# Mutating a minibinder against Excinuclease ABC subunit B

The target was Excinuclease ABC subunit B from Rhodobacterales, possibly a single domain of it: MRWLLLILLPAPALAWDHTIGDVCTLWHVTESAEIRLTHDPSGPLYTMTVTRAAGWPDSPWFGMRFDGARGNVISTTRHVRSEDMTGIFVADTGFGNVLDGLQFNDVAYALTEGEFAAFPLEGAAPHVQAFRECAGVPAV

The starting minibinder: MNEEEAKSLLEYFANVDPDDFEELKELAKGFGIIKFYEEDNTIYILFYYEGYVYELVIDKDSIWYDLRRYPAEEIQ

The two are predicted to dock like this:
């Protein structure tokens, strides 16, 4: 006779997370994609890499659409695709529009011609807030 | 903004150098400009499209074009 332990739960949900340090990070992983940001306050310099398991085409533009209470569309032609074609990288000295998009909406889409990656934003807001406060205020 | 609207607007602006302000201005005129101004190194172009006011925001120090949308009744 076997006793089945009913462990009702769940695999850990994939969630937004961040780290704080000399360079702070913010990321989320889905089954098909990853978005990862860095914030180096000494520059300042922000980066974002969006990695898509299926890969990205060679696209003349890269954009993000944010659907929610503060919906927005942003685009650039200054992105770089990784040599293995899975990542798109952007960098700038400020990411206010990206961070507002991630913090105040329900879904973010990374977009190229013909392809996309979707990132649900449930639970993102406190991590985005911590990420944007990276260098500023000592906790002590 | 729905996905098809966002894609269409991105295609209008995606091939324009963000530093080519006159070309961005000419492209925006195709949508019926309400207002065009610069404040603090940032260009703002407001135009109507399909019942909304759109705000194209071009920070000259940014890699990004921002395209924001408001219901027309909220803009005076």
């Amino acid at each position: 006779m076997r006793w089945l332990l009913l462990i009702l739960l769940p695999a850990p949900a994939l969630a937004w997370d961040h780290t704080i340090g000399d360079v702070c990070t913010l990321w989320h992983v889905t089954e098909s994609a990853e978005i990862r940001l860095t914030h180096d306050p000494s520059g300042p310099l922000y980066t974002m890499t969006v990695t898509r398991a299926a890969g990205w085409p060679d696209s003349p533009w890269f954009g993000m659409r944010f659907d929610g209470a503060r919906g927005n569309v942003i685009s650039t032609t200054r992105h770089v695709r990784s040599e293995d074609m899975t990542g798109i990288f952007v960098a700038d000295t400020g990411f206010g529009n990206v961070l507002d998009g991630l913090q105040f909406n329900d879904v973010a889409y990374a977009l190229t011609e013909g392809e996309f990656a979707a990132f649900p934003l449930e639970g993102a807001a406190p991590h985005v807030q911590a990420f944007r406060e990276c260098a500023g205020v000592p906790a002590v | 903004m729905n996905e098809e609207e966002a894609k269409s607007l991105l295609e209008y602006f995606a091939n324009v150098d963000p530093d080519d302000f006159e070309e961005l201005k000419e492209l925006a005129k195709g949508f019926g400009i309400i207002k065009f101004y610069e404040e603090d190194n940032t260009i703002y172009i407001l135009f109507y499209y399909e019942g909304y006011v759109y705000e194209l925001v071009i920070d000259k120090d940014s890699i990004w074009y921002d395209l924001r949308r408001y219901p027309a009744e909220e803009i005076q």

Every effect reported here rests on an interface score from a structure prediction model, so structures and outcomes alike were computed, not measured.

Round 1. Asn15Ile+Trp64Tyr was inferior to the starting design by the score. The mutations put a hydrophobic side chain in the binder's first helix and a smaller aromatic ring in a loop. The model could not place either design on the target with confidence, so no contacts explained the difference.

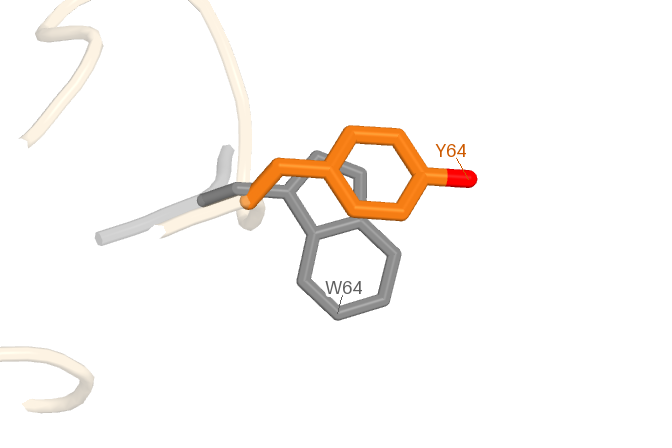
Trp64Tyr, with the old binder laid onto the new pose, the old side chain gray and the new one orange; target residues, blue in these close-ups, are too distant to appear. Only one of the repeated predictions is pictured each time, with dashes for its possible hydrogen bonds; the text counts only contacts that most of the models share.

Round 2. Ile63Lys+Leu67Val also scored as inferior to the start. It added a positive charge to the same binder loop and shortened a side chain in the fourth strand. The binding position remained uncertain, leaving no structural explanation.

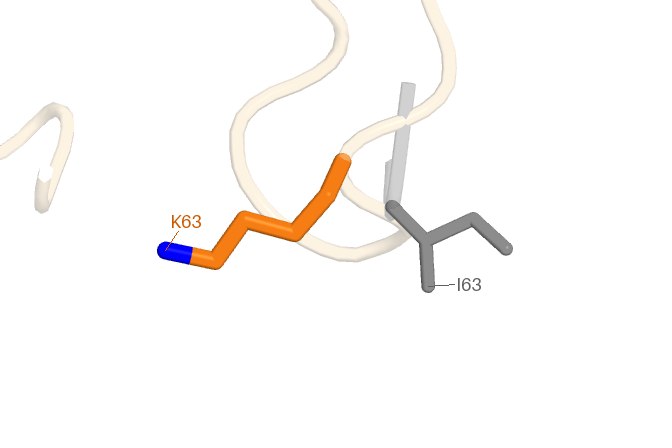
Ile63Lys, with the old binder laid onto the new pose and no target residue near enough to draw.

Round 3. Asp66Glu was superior by the score and became the current lead. The binder now had a credible docking position, with Glu66, in its fourth strand, hydrogen bonding to target Asn72 and resting against that residue and Ile74. Glutamate carries the same charge as aspartate on a side chain one carbon longer, and that extra reach may have helped it meet the target's strand.

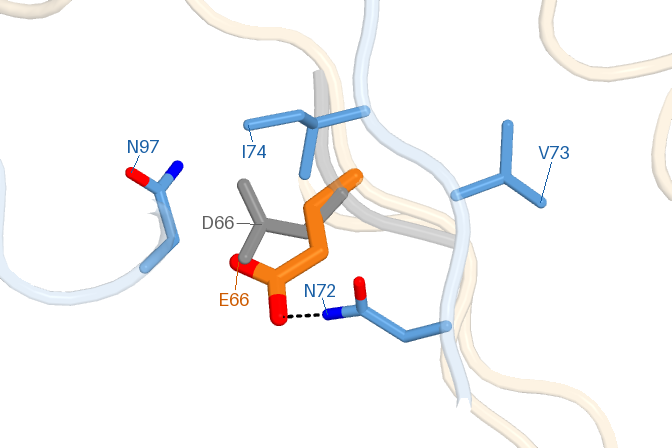
Asp66Glu beside target Asn72, Val73, Ile74 and Asn97.

Round 4. Lys7Leu+Ser8Asn proved far superior to the current lead, and both mutations were kept. Neither original residue in the binder's first helix had made lasting contact with the target. Leu7 now nestled against target Trp61, Val73 and Leu111, while Asn8 still had no consistent partner. Leucine suits such a hydrophobic patch much better than charged lysine, making it the likelier contributor, though the two mutations were not tested separately.

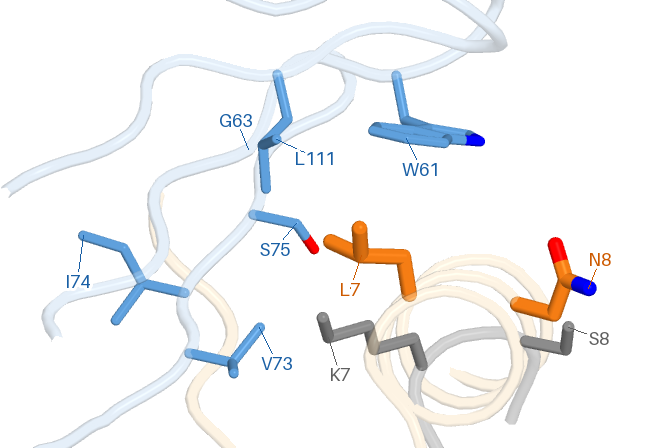
Lys7Leu+Ser8Asn near target Trp61, Val73, Ser75 and Leu111, with the old binder laid onto the new pose.

Round 5. The score put Glu3Leu+Glu11Asp far below the current lead. In the first helix, binder Leu3 still lay against target Arg65 and Leu111 but could not form the salt bridge that Glu3 had made with Arg65. The shorter Asp11 retained contact with target Trp61 and lost Pro60. Either loss could have mattered, as could aspartate's poor fit in helices.

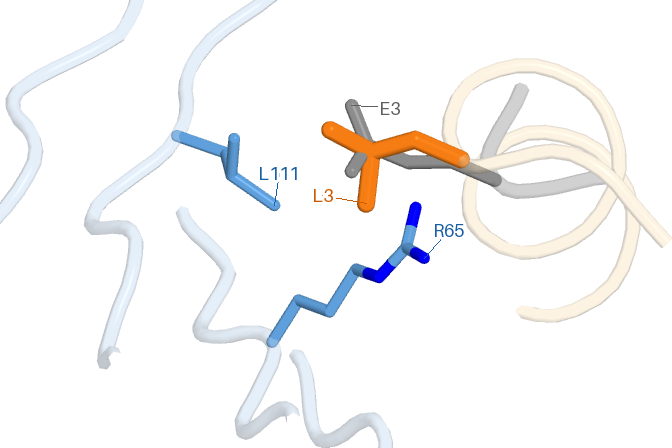
Glu3Leu beside target Arg65 and Leu111.

Round 6. Leu10Arg+Trp64Ser+Arg68His was far inferior by the score, and the model no longer docked the binder reliably. In the current lead, Leu10 of the first helix lay across target Val73, Ile74 and Ser75, while Arg68 of the fourth strand only grazed Asn72. The binder's loop residue Trp64 had much the richest surroundings: target Met48, Phe62, Ile74, Ser75, Thr76, Val90, Phe95, Asn97 and Val98. Serine could hardly fill that largely hydrophobic pocket, although the new charge at position 10 may also have hurt.

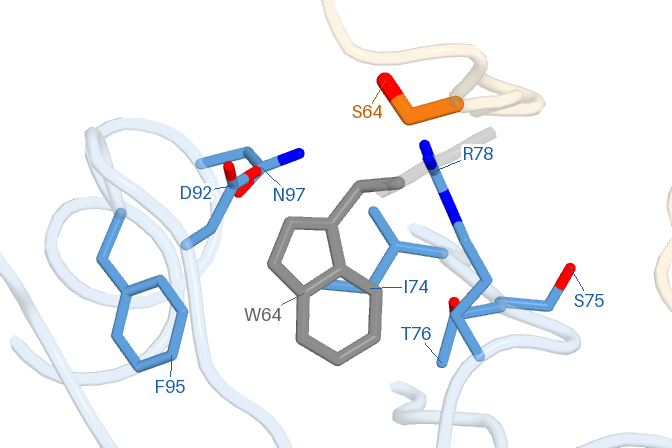
Trp64Ser near target Ile74, Ser75, Thr76, Phe95 and Asn97, with the variant laid onto the earlier design's pose.

Round 7. Ile63Val+Trp64Phe+Arg68Lys came out far inferior to the current lead. Binder Phe64 stayed in the pocket but no longer reached target Met48, Phe62, Phe95 or Asn97. Val63 preserved the backbone hydrogen bonds to target Thr76 and Asp92 while losing its packing against Thr76, and binder Ser62 lost a hydrogen bond to Asp92. Lys68 brushed target Asn72 just as arginine had. The underfilled pocket seemed the most plausible cause, though no mutation was isolated.

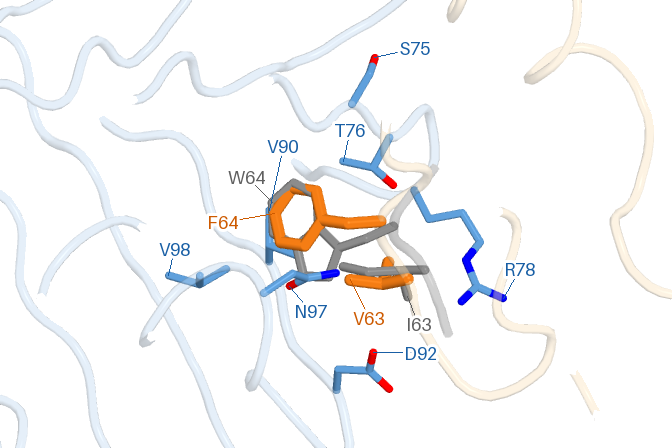
Trp64Phe+Ile63Val among target Ser75, Thr76, Arg78, Val90, Asp92 and Val98.

Round 8. Glu3Leu+Glu11Ala was superior by the score and took over as the current lead. Binder Leu3 again gave up the salt bridge, but this time it touched target Val73 as well as Arg65 and Leu111. Ala11 only skimmed target Trp61, and binder Trp64 lost contact with Phe95. This design differed from the round 5 variant only at position 11, so alanine was clearly preferred to aspartate there. Both had lost target Pro60, which suggested that the difference lay in alanine's helix-forming tendency or its lack of charge.

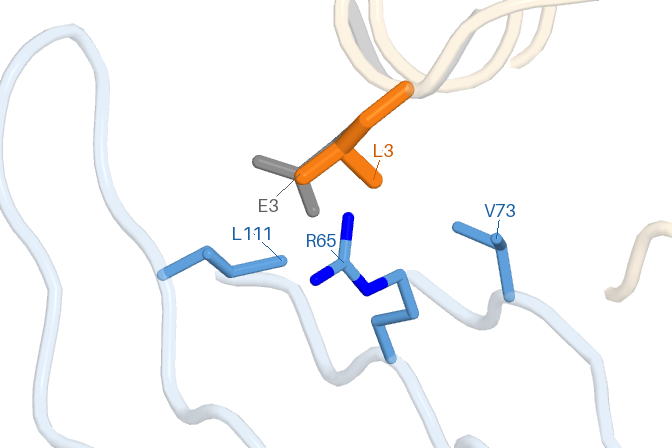
Glu3Leu with target Arg65, Val73 and Leu111.

Round 9. With Leu10Val+Ile63Thr+Tyr65Trp, the design was far inferior by the score. Binder Val10 withdrew from target Val73 and Ile74 and scarcely reached Ser75, while binder Leu3 lost Leu111 and Leu7 lost Val73. Thr63 gave up target Val90 but added hydrogen bonds to Asp92 and the Ala91 backbone. In the fourth strand, Trp65 kept the backbone pairing with target Ser75. Further hydrogen bonds appeared from binder Glu4 to the target's Gly114 backbone and from binder Asn8 to Trp61 and Glu113. These polar gains apparently did not make up for the thinner hydrophobic packing.

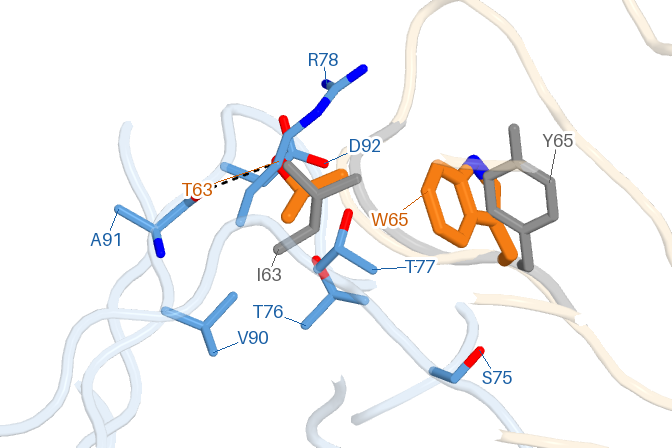
Ile63Thr+Tyr65Trp near target Ser75, Thr76, Val90, Ala91 and Asp92.

Round 10. Ser62Lys+Trp64Phe was likewise far inferior to the current lead. In the binder's loop, Lys62 maintained the backbone hydrogen bond to target Arg78, and Phe64 kept all of tryptophan's neighbors except Asn97. Such small contact changes did not account for so large a drop. Phenylalanine may have filled the pocket less snugly, or lysine's charge may have been unwelcome near target Arg78.

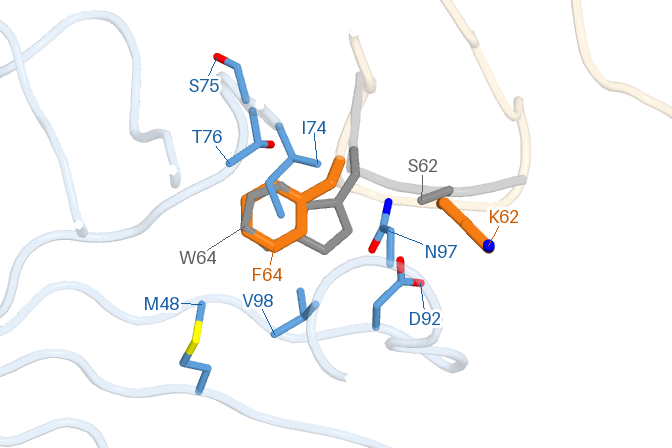
Trp64Phe+Ser62Lys near target Met48, Ile74, Thr76, Asp92, Asn97 and Val98.

Round 11. By the score, Leu3Trp+Ile63Arg was far inferior, and its placement on the target was uncertain. Binder Leu3 had fitted against target Arg65, Val73 and Leu111, and Ile63 against Thr76, Arg78, Val90 and Asp92. Tryptophan may have been too bulky for the first site, or arginine may have been repelled by Arg78 at the second despite the acidic Asp92 nearby.

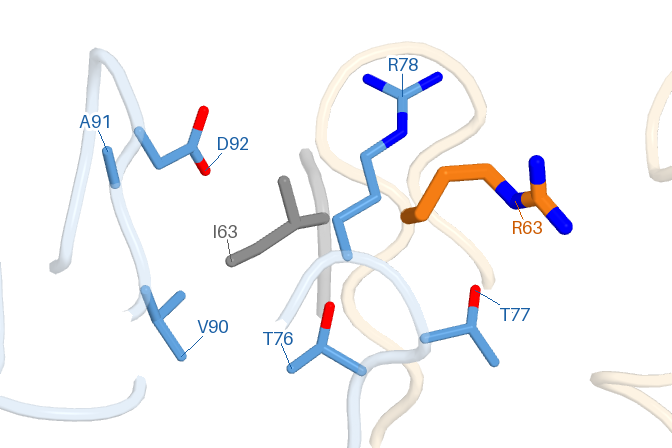
Ile63Arg near target Thr76, Arg78, Val90 and Asp92.

Round 12. Ile63Val alone was inferior to the current lead. The binder's backbone hydrogen bonds to target Thr76 and Asp92 survived, as did contacts with Arg78, Val90 and Asp92, but the shorter side chain no longer leaned on Thr76. Binder Trp64 regained target Phe95, yet isoleucine's extra carbon seemed to be worth more in this setting.

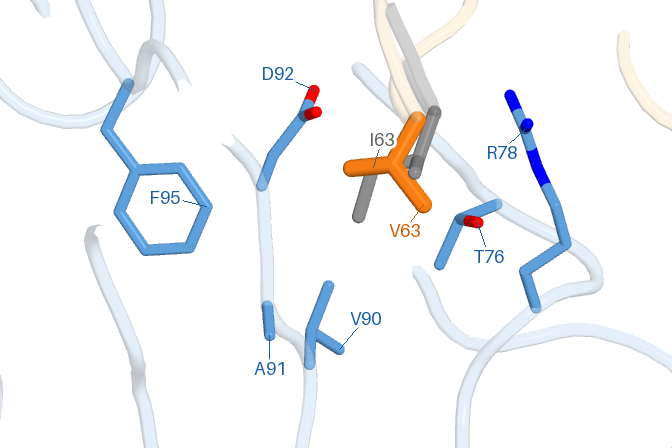
Ile63Val beside target Thr76, Arg78, Val90, Asp92 and Phe95.

Round 13. Phe36Val also gave an inferior score. This position in the binder's first strand had no regular contact with the target before or after, and the only interface change was that binder Trp64 picked up target Phe95. The contacts did not explain the result, though removing a large ring may have loosened the binder's own fold.

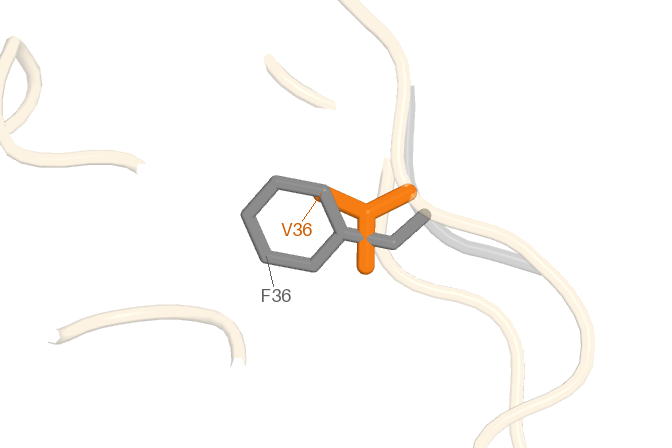
Phe36Val, with no target residue close enough to show.

Round 14. Ser62Tyr+Trp64Thr+Tyr65Val was far inferior by the score, leaving the model unsure where the binder belonged. All three binder positions had engaged the target: Ser62 through a backbone hydrogen bond to Arg78, Trp64 in the pocket, and Tyr65 through backbone pairing with Ser75. Backbone bonds can often survive a change of side chain, so suspicion fell mainly on the small Thr64, echoing the serine of round 6.

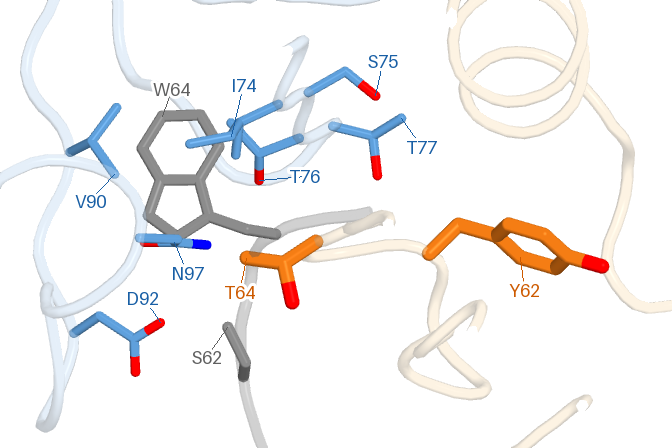
Trp64Thr+Ser62Tyr near target Ile74, Ser75, Thr76, Val90, Asp92 and Asn97.

Round 15. Asp59Tyr+Ile63Val+Tyr65His scored as superior and became the current lead. Position 59, in the binder's third strand, stayed out of steady contact, and His65 preserved the backbone pairing with target Ser75. Val63 kept its backbone bonds but lost packing against target Thr76 and Val90. Along the first helix, binder Glu4 settled against target Trp61 and Glu113 and hydrogen bonded to the Gly114 backbone, while binder Leu3 lost Arg65 and Leu111, and Leu10 lost Val73. Since Ile63Val alone had been inferior, the gain presumably depended on Tyr59, His65 or both, perhaps through a shift in how the helix sat.

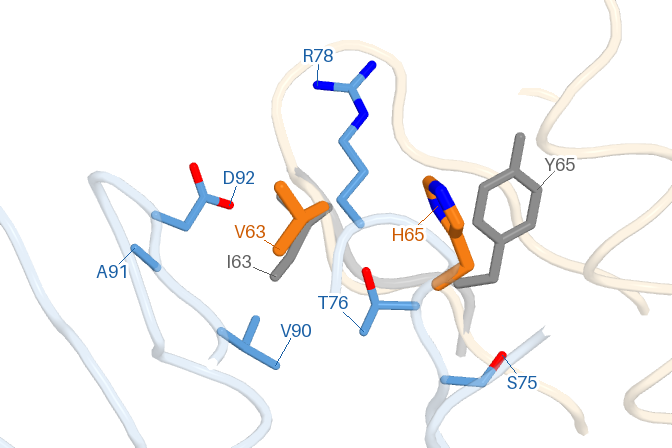
Ile63Val+Tyr65His near target Ser75, Thr76, Arg78, Val90 and Asp92.

Round 16. Ile33Ala+Glu39Lys was superior to the current lead, and both mutations were carried forward. Neither binder position, one in a loop and one in the first strand, had a persistent target partner before or after. The contacts offered no explanation, although an effect on the binder's fold or overall charge was possible.

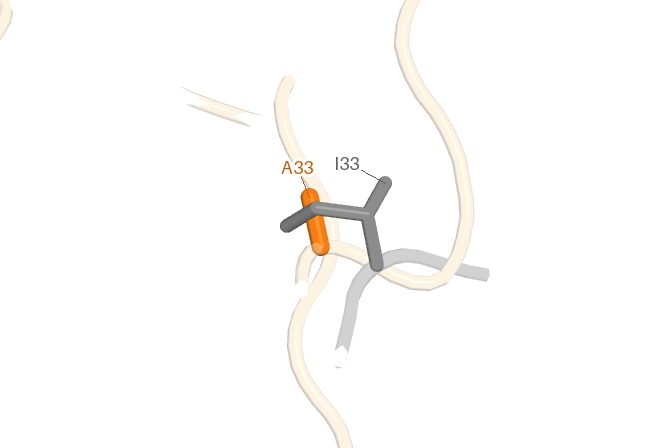
Ile33Ala, with no target residue within drawing distance.

Round 17. Leu7Phe+Asn15His was inferior by the score. Binder Phe7 kept leucine's contacts with target Trp61 and Val73 and added Gly63, Ser75 and Leu111, but binder Leu3 lost its hold on Val73. Farther along the helix, His15 still touched target Thr77 but lacked the hydrogen bond that Asn15 had made to it. That missing bond, or crowding by the larger ring at position 7, may have outweighed the added contacts.

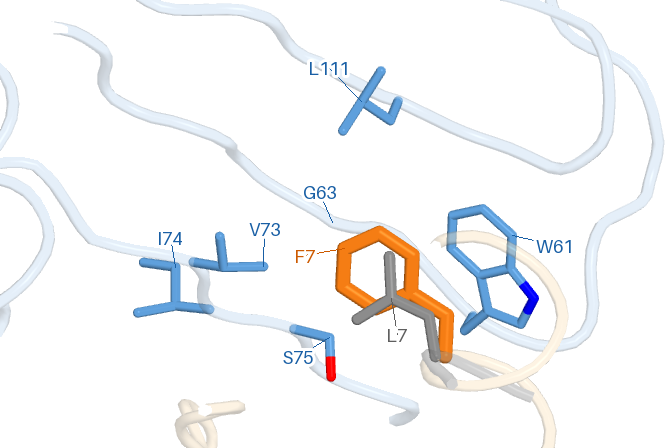
Leu7Phe among target Trp61, Gly63, Val73, Ser75 and Leu111.

The best design overall came from round 16 and held the mutations from rounds 3, 4, 8, 15 and 16. It was far superior to the start by the score, and its interface was predicted with confidence.

The final sequence: MNLEEALNLLAYFANVDPDDFEELKELAKGFGAIKFYEKDNTIYILFYYEGYVYELVIYKDSVWHELRRYPAEEIQ

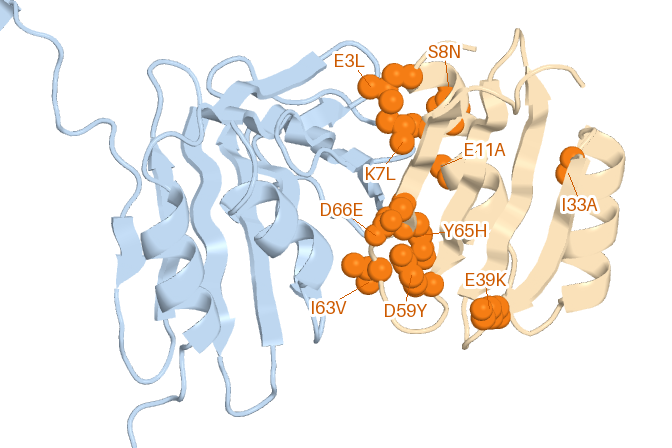
The whole final complex, with the target pale blue, the binder pale orange and the side chains that differ from the start as orange spheres.

For this target, the predictions favored tryptophan at binder position 64, filling the pocket lined by target Met48, Phe62, Ile74, Val90, Phe95 and Val98. Every variant with a smaller residue there was inferior, though each carried other mutations too. Around this anchor, binder His65 and Leu67 paired backbones with target Ser75 and Val73, binder Ser62 hydrogen bonded to Asp92, and the backbone at binder position 63 bonded to Thr76 and Asp92. Position 63 appeared to want a branched hydrophobic side chain, with isoleucine ahead of valine in the direct comparison. Glutamate was preferred to aspartate at binder position 66, although its early contacts did not persist in the final model.

On the binder's first helix, the predictions favored leucines at positions 3 and 7 facing the hydrophobic patch around target Trp61 and Val73, leucine retained at 10, and alanine at 11. Polar residues completed that face, with binder Glu4 hydrogen bonding to the target's Gly114 backbone, Asn8 to Trp61 and Glu113, and Asn15 to Thr77. The modelled results argued most directly against aspartate at binder position 11 and valine in place of Phe36. With less certainty, they also discouraged positive charges at binder positions 10, 62 and 63, and bulky aromatic rings at 3 and 7.